# Editing an antibody against ribosomal protein uS9

The starting design was an antibody Fv, a pair of heavy and light variable domains, modelled against uS9, a protein of the bacterial small ribosomal subunit. Every structure and binding effect described here was computed rather than measured.

Target: MKEVIDTVGRRKTSVARAFLTPGKGTVTVNKRPVEEYFKDEFKRQQALRPLTLCEKAEEFDVKINVQGGGLSGQSGAVSLAIARALTESDEALRAVLRTERLLTRDPRMVERKKFGRKKARKRFQFSKR

Starting design: VH: QVQLQESGPGLVKPSETLSLTCTVSGFSLLYYALHWVRQAPGKGLEWLGVILRDGYANYNTPFTSRLTISVDTSKNQFSLKLSSVTAADTAVYYCARMPNSAFGHWGQGTLVTVSS VL: EIVLTQSPDFQSVTPKEKVTITCRASQSISKLFHWYQQKPDQSPKLLIKHVTELLSGIPSRFSGSGSGTDFTLTINSLEAEDAATYYCQQRDTLLYTFGQGTKLEIK

Predicted structure:
């Protein structure tokens, strides 16, 4: 990848802009290390989930500017921005990201993890899980 | 540099639980997925499952009822437990980082024999 | 579940010949598809990622192609060191599968 990939993700009132460049896995949010910005491990893992699912966490440096909303909404916005950037870097990643519903800004992401069965994650229609 | 090393007992009795550990070094555990793969003697590779740092795991369909994969990030260790084993579970077991951006890394493998 | 079926299961080949190994998926998959080489008593080694991308250090006689359900690994001029078992693998979803393997022996 020879240039910066620049994408936007939105969740509730939060807006995140992600800048992907080739690198070694440095992730910053509003000029702070991601571990410092999202101190809650759950929110941090949600924000970074696209990188870990695509197994690209050590290939890119990611710079994120996020604003609006609370940390929960911001975590979702960041996740979506990163997922879109990964898809632009490599279209083949779209299938993995779509299967895990990381390419939609969707309050139903929580709902879809229920799939009409109480926490029975996750596998009819098959290719899903 | 990057090292994955499997360990555990080489012999397990039928109906018991097979337990293995993969110790990992040489890269950050913050952002990765670790896989377990096995290979019965003379047979092909069989993917067992994957675990992410946050504990999210996904298992190959035939193993969903018997297999548990877990991670202890404080020890850089990943564990596999396979219950109710039979002779069909005799195999070399690998832990692996499958394709990431640059390369895959596999442990050396450990043979587990299921025998009375 | 996506089943990968390789062909042939086994092939005895002469050095310097062209070798073609095929892998057929039970349904259409993306380019998250890889080839591995495994020599006796060794761990598998990644050769080609994303259908066509040779890893650094892999000889240029190896190439990959394909899309949809049909994928091919080609060794353009076989060398003795290429005697090994070759596996295809897909991760189009987070359910990974391997083909059954193709063993190449030198004649």
């Amino acid at each position: 990848m020879k240039e910066v990939i620049d994408t936007v993700g939105r969740r509730k009132t939060s807006v995140a802009r992600a800048f992907l460049t080739p690198g070694k896995g440095t992730v910053t949010v509003n000029k702070r290390p991601v571990e410092e910005y999202f101190k809650d491990e759950f929110k941090r893992q949600q924000a970074l989930r696209p990188l870990t699912l695509c197994e690209k966490a050590e290939e890119f440096d990611v710079k994120i500017n996020v604003q609006g909303g609370g940390l929960s909404g911001q975590s979702g916005a960041v996740s979506l921005a990163i997922a879109r950037a990964l898809t632009e870097s490599d279209e083949a990643l779209r299938a993995v990201l779509r299967t895990e519903r990381l390419l939609t800004r969707d309050p139903r992401m929580v709902e879809r993890k229920k799939f009409g069965r109480k926490k029975a994650r996750k596998r009819f229609q098959f290719s899903k899980r | 540099q990057v090292q994955l090393q499997e360990s555990g007992p080489g012999l397990v009795k039928p109906s018991e639980t097979l337990s293995l550990t993969c110790t990992v070094s040489g890269f950050s555990l913050l952002y990765y997925a670790l896989h377990w793969v096995r290979q019965a003697p003379g047979k092909g590779l069989e993917w067992l499952g994957v675990i992410l740092r946050d504990g999210y795991a996904n298992y190959n369909t035939p193993f969903t009822s018997r297999l548990t994969i877990s991670v202890d990030t404080s020890k850089n260790q990943f564990s596999l437990k396979l219950s109710s084993v039979t002779a069909a579970d005799t195999a070399v077991y690998y832990c692996a980082r499958m394709p990431n951006s640059a390369f895959g890394h596999w442990g050396q493998g450990t043979l587990v024999t299921v025998s009375s | 579940e996506i089943v990968l079926t390789q062909s042939p299961d086994f092939q005895s080949v002469t050095p310097k010949e062209k070798v073609t190994i095929t892998c057929r998926a039970s349904q259409s998959i993306s380019k998250l598809f890889h080839w591995y080489q495994q020599k006796p008593d060794q761990s598998p080694k990644l050769l080609i990622k994303h259908v066509t991308e040779l890893l650094s250090g892999i000889p240029s006689r190896f190439s990959g192609s394909g899309s949809g359900t049909d994928f091919t690994l080609t060794i353009n001029s076989l060398e003795a060191e290429d005697a090994a078992t070759y596996y295809c693998q897909q991760r189009d979803t987070l359910l990974y599968t391997f083909g059954q393997g193709t063993k190449l022996e030198i004649k």

Binder residues carry H: or L: for the heavy or light chain, and residues without a prefix belong to the target. Numbering is sequential along each chain, with no antibody scheme applied.

The antibody sat across a mostly helical surface and an adjoining loop. In that loop, target Glu55 touched H:Ala33, hydrogen-bonded to H:His35 and formed a salt bridge with L:Arg91, while Glu58 paired with H:Arg97. The binder's CDR-H2 loop met Glu41, Arg49 and Leu53, and CDR-L3 reached Thr99 and Glu100.

Each candidate was built from, and compared with, the best design so far.

## H:Y56E

H:Y56E underperformed badly in silico. The CDR-H2 tyrosine had rested against target Arg49 and hydrogen-bonded to Glu100, and without it no reliable pose emerged. Glutamate might have attracted Arg49, but it removed the ring and probably brought a repelling charge near Glu100.

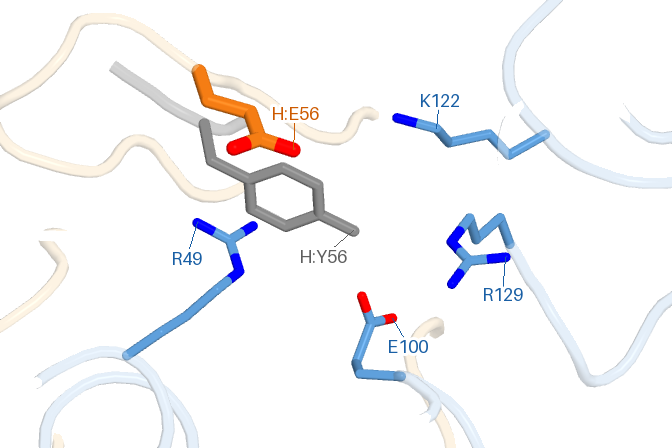
H:Y56E laid onto the earlier pose, with the old side chain gray, the new one orange, and target residues including Arg49 and Glu100 blue. Here and below, any dashes link polar atoms that lie close in one sampled model; some don't hold up in repeat predictions, and the text doesn't count them.

## L:R91L

L:R91L was predicted to destabilize the complex severely. This CDR-L3 arginine had both paired with target Glu55 and hydrogen-bonded to the Leu53 backbone. A leucine side chain can do neither, which may be why the candidate could not be placed with confidence.

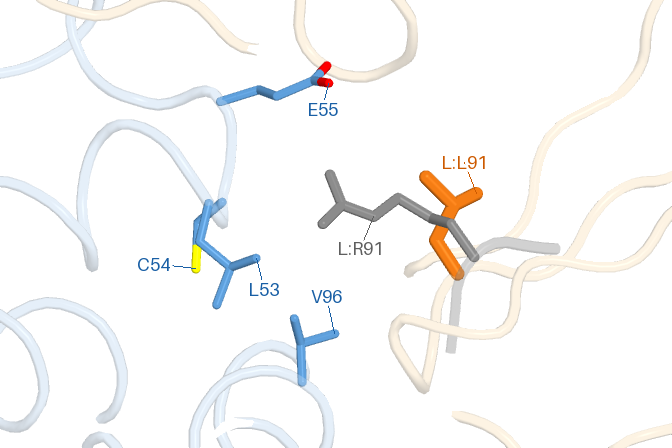
L:R91L with target Leu53, Cys54, Glu55 and Val96.

## H:A33R

With H:A33R, the antibody was expected to be a much weaker binder. The small CDR-H1 alanine had fitted against target Glu55. Arginine offered a complementary charge but probably needed more room than the site allowed, though the pose was too uncertain to tell.

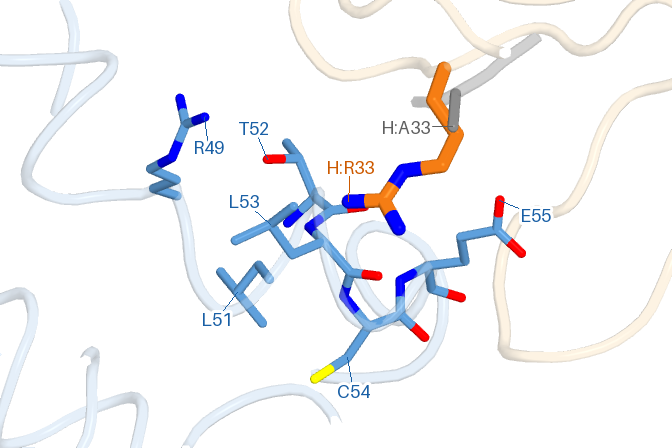
H:A33R on the earlier pose, with target residues including Thr52, Leu53 and Glu55.

## H:L52P

H:L52P underperformed by a wide margin in silico. Leucine had given CDR-H2 a hydrophobic contact with target Leu53, and the proline candidate had no dependable pose. Proline reaches less far and restricts the backbone, so both packing and loop shape may have suffered.

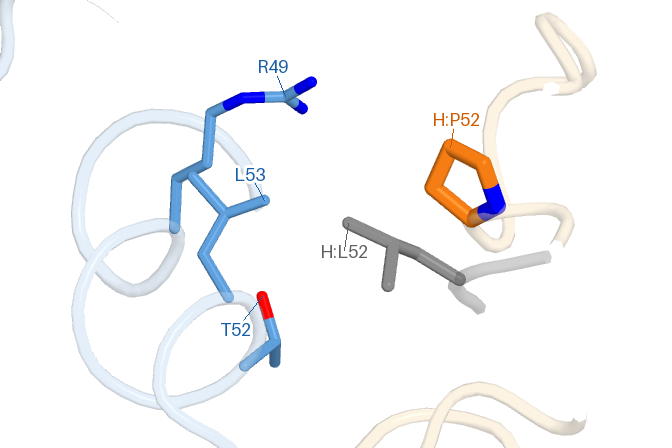
H:L52P on the earlier pose, with target Arg49, Thr52 and Leu53.

## H:S101K

The H:S101K candidate was expected to be a weaker binder. The CDR-H3 serine had only brushed target Lys56 and Glu59, and the edit left the antibody's placement uncertain. A long, positive side chain may have been crowded here or repelled by Lys56.

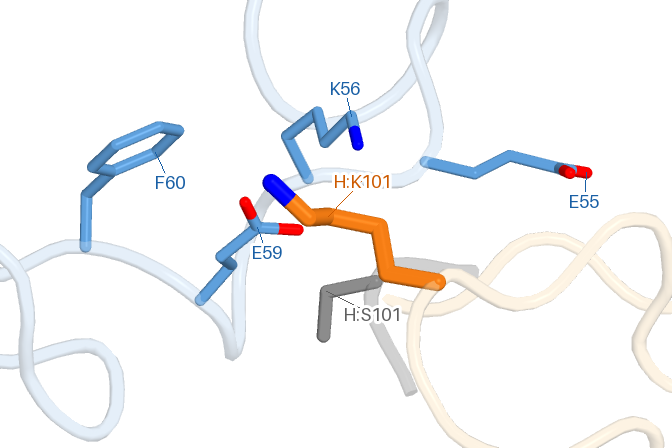
H:S101K on the earlier pose, with target Glu55, Lys56, Glu59 and Phe60.

## H:D54T + L:Q27H

Together, H:D54T + L:Q27H were predicted to destabilize the complex greatly. H:Asp54 in CDR-H2 had touched target Gln45 and formed a salt bridge with Arg49, whereas L:Gln27 in CDR-L1 had no consistent partner. Losing the salt bridge was the likelier cause, but no clear pose emerged and neither edit was tested alone.

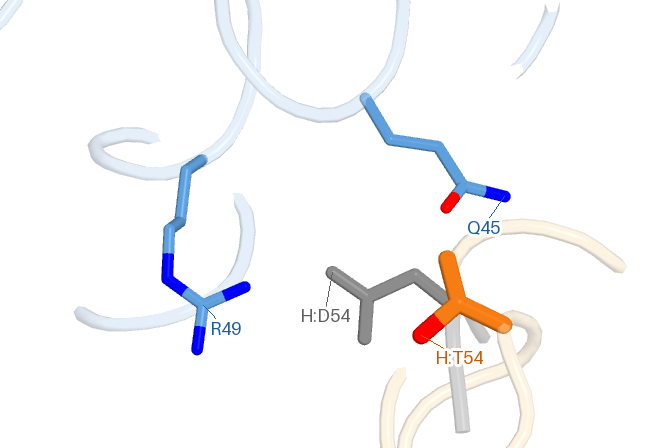
H:D54T on the earlier pose, with target Gln45 and Arg49.

## H:D54H

H:D54H underperformed heavily in silico, and its pose was unresolved. Histidine, like threonine, lacks the negative charge that had complemented target Arg49. This single edit strengthened the inference that the aspartate's salt bridge mattered.

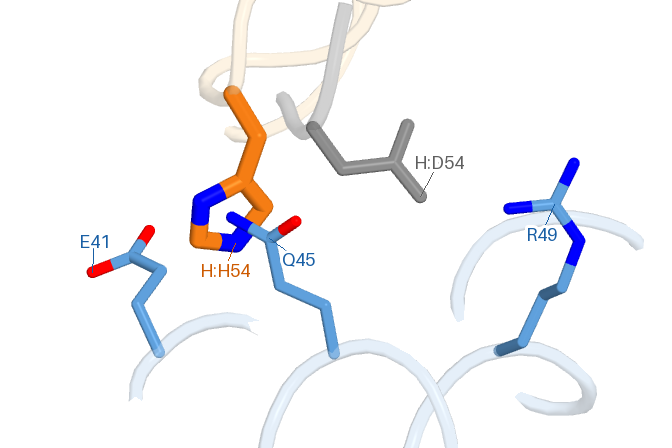
H:D54H on the earlier pose, with target Glu41, Gln45 and Arg49.

## H:Y31E

H:Y31E was expected to make a far weaker binder. The CDR-H1 tyrosine had covered target Leu48 and Ala57, a nonpolar patch that probably suited a ring better than a charged group. The candidate had no trustworthy pose, and the starting design remained the best so far.

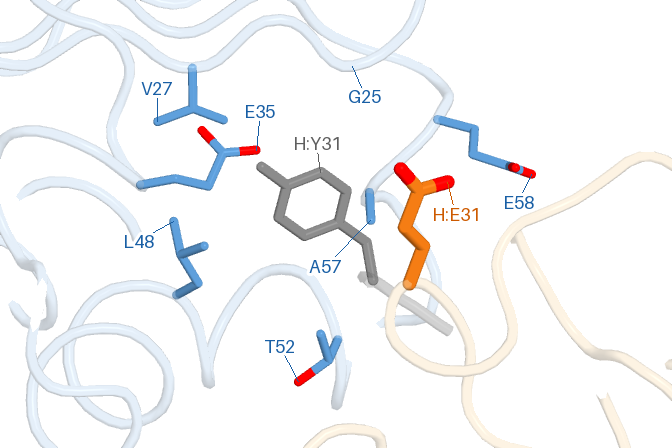
H:Y31E on the earlier pose, with target residues including Glu35, Leu48 and Ala57.

## H:S101N + L:T93G

H:S101N + L:T93G outperformed the starting design in silico, and both edits were kept. Where serine had hardly reached the target, H:Asn101 hydrogen-bonded to the Glu55 backbone, suggesting that a compact, neutral amide suited the site. In CDR-L3, glycine gave up threonine's contact with target Thr99 and only grazed Val96.

The antibody also shifted, bringing H:Leu30 against Arg44, H:His35 against Glu55 and H:Arg53 against Gln45. Either edit, or both, could have produced the gain.

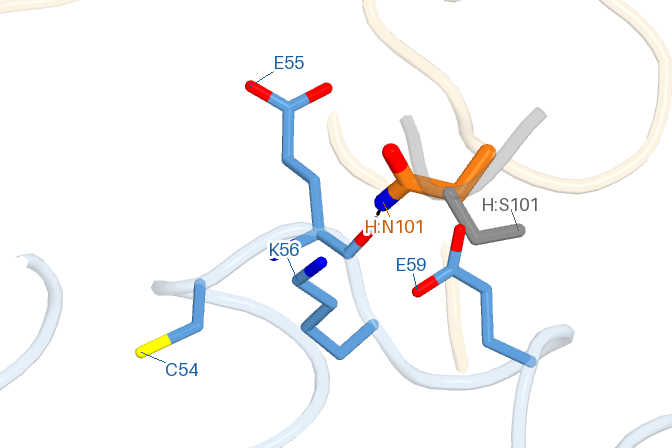
H:S101N with target Cys54, Glu55, Lys56 and Glu59.

## H:N100E + L:G93D

The pair H:N100E + L:G93D was predicted to destabilize the complex sharply and was dropped. H:Asn100 in CDR-H3 had made only glancing contact with target Glu55, as had L:Gly93 with Val96. Those contacts did not explain the loss, and the new pose was unreliable. One of the added acids may have sat poorly against this glutamate-rich surface.

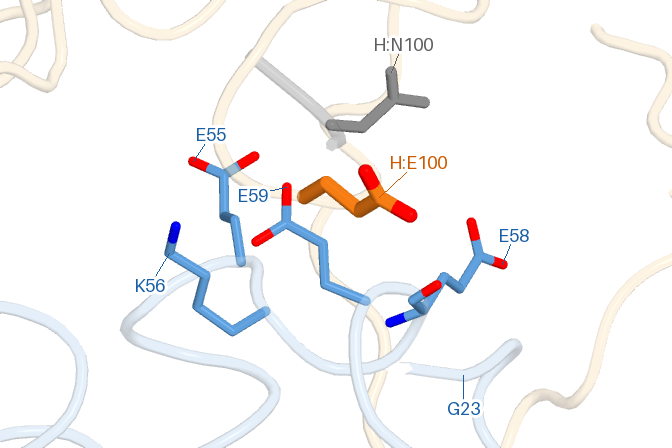
H:N100E on the earlier pose, with target residues including Glu55, Lys56 and Glu59.

## H:N100D

The H:N100D candidate was expected to be a stronger binder and became the best design so far. Unlike the loosely engaged asparagine, aspartate formed a salt bridge with target Lys56 and a backbone-to-backbone hydrogen bond with Glu55. These gains apparently outweighed lying against the like-charged Glu59.

Elsewhere, H:Tyr31 gained a hydrogen bond to the Ala57 backbone, while H:Asn101 and L:Arg91 lost theirs to the backbones of Glu55 and Cys54, respectively. Aspartate may have placed its charge better than the longer glutamate, although the accompanying light-chain edit clouded that comparison.

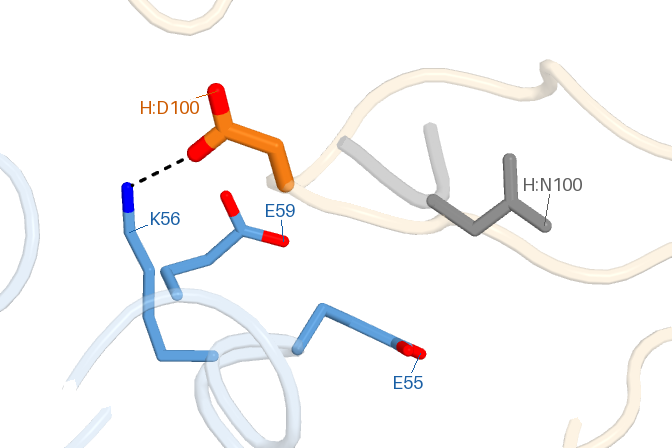
H:N100D with target Glu55, Lys56 and Glu59, the old binder laid onto the new pose.

## H:P99L

In silico, H:P99L greatly underperformed the best design so far. The CDR-H3 proline had lightly touched target Glu55, Glu58 and Glu59, while leucine only skimmed Glu59. The hydrogen bonds from H:Tyr31 to Ala57 and from H:Asp100 to Glu55 also disappeared, suggesting that proline's rigidity had helped position other residues.

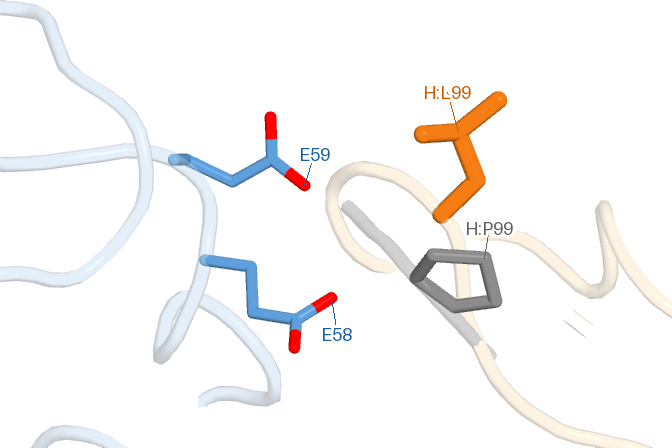
H:P99L with target Glu58 and Glu59.

## H:M98G

H:M98G was predicted to stabilize the complex and was carried forward. The CDR-H3 methionine had pressed against target Glu55, which glycine scarcely reached, so the local contact did not explain the gain.

The pose shifted, however. H:Leu30 settled against Gln45 and Leu48 and moved its backbone hydrogen bond from Gln45 to Thr52, while H:Tyr31 let go of Ala57. Less bulk or a freer backbone may have allowed a better overall fit.

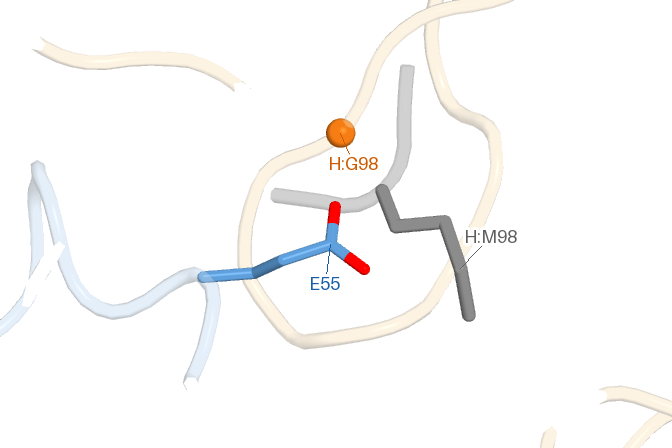
H:M98G with target Glu55.

## H:A33N + H:L52D

With H:A33N + H:L52D, a much weaker binder was expected, and neither edit was kept. H:Ala33 had lain against target Glu55, and H:Leu52 against Thr52 and Leu53. No convincing pose remained. Crowding by asparagine or a charge beside hydrophobic Leu53 could each have been responsible.

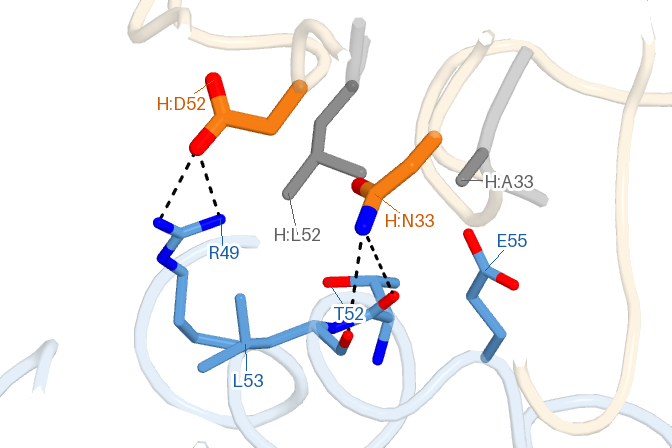
H:A33N + H:L52D with target Arg49, Thr52, Leu53 and Glu55.

## H:Y32K + H:P99H

H:Y32K + H:P99H underperformed in silico and was set aside. H:Tyr32 in CDR-H1 had contacted target Ala57 and Glu58, hydrogen-bonding to the latter. Lysine formed a salt bridge with Glu58 but lost Ala57, and histidine traded proline's contact with Glu58 for a hydrogen bond to Glu59.

Meanwhile, H:Leu30 came away from Arg44, Gln45 and Leu48. The new polar contacts apparently did not repay the lost packing, though neither edit could be blamed alone.

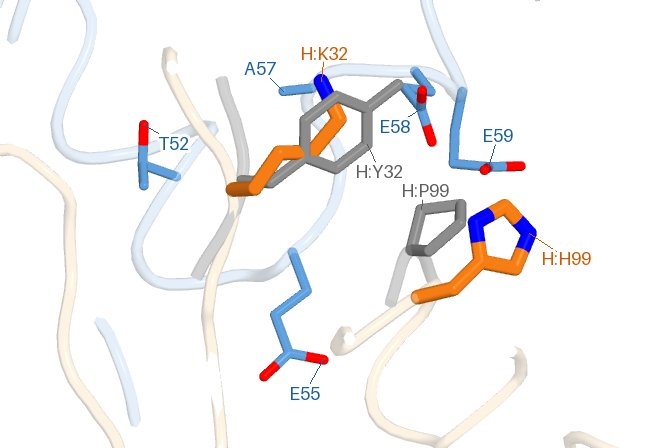
H:Y32K + H:P99H with target residues including Ala57, Glu58 and Glu59.

## The final design: H:M98G + H:N100D + H:S101N + L:T93G

The best design overall carried these four edits. It far outperformed the start in silico, and its interface was predicted with confidence.

Final design: VH: QVQLQESGPGLVKPSETLSLTCTVSGFSLLYYALHWVRQAPGKGLEWLGVILRDGYANYNTPFTSRLTISVDTSKNQFSLKLSSVTAADTAVYYCARGPDNAFGHWGQGTLVTVSS VL: EIVLTQSPDFQSVTPKEKVTITCRASQSISKLFHWYQQKPDQSPKLLIKHVTELLSGIPSRFSGSGSGTDFTLTINSLEAEDAATYYCQQRDGLLYTFGQGTKLEIK

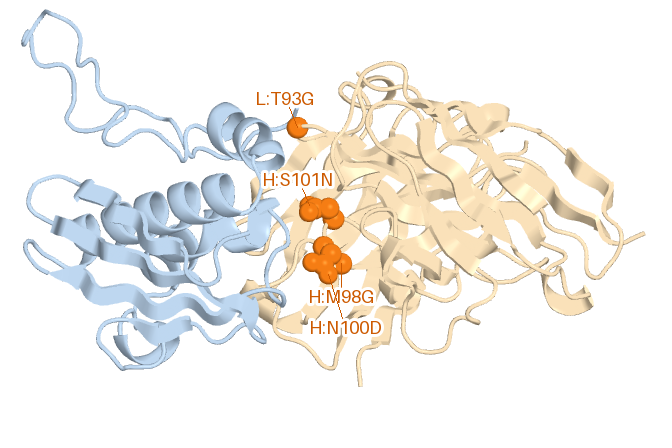
The whole final complex, with the target pale blue, the binder pale orange, and side chains that differ from the start as orange spheres.

## What uS9 wants from a binder

The predictions favored surrounding target Glu55 with polar partners: a positive L:Arg91 and hydrogen bonds from H:His35 and L:Tyr96, with a small H:Ala33 alongside. They also favored short acids facing the target's basic residues, H:Asp54 at Arg49 and H:Asp100 at Lys56. H:Arg53 and H:Arg97 paired with Glu41 and Glu58, though neither was varied.

For packing, the preferred designs kept aromatic H:Tyr31, H:Tyr32 and H:Tyr56, with hydrophobic H:Leu30 and H:Leu52 against target Leu48 and Leu53. CDR-H3 fared best with a minimal H:Gly98 beside a rigid H:Pro99. Neutral H:Asn101 and small L:Gly93 were supported only as a pair.

The predictions argued against removing established salt bridges, enlarging H:Ala33, replacing H:Pro99, or exchanging packing residues for charged ones, even with an opposite charge nearby.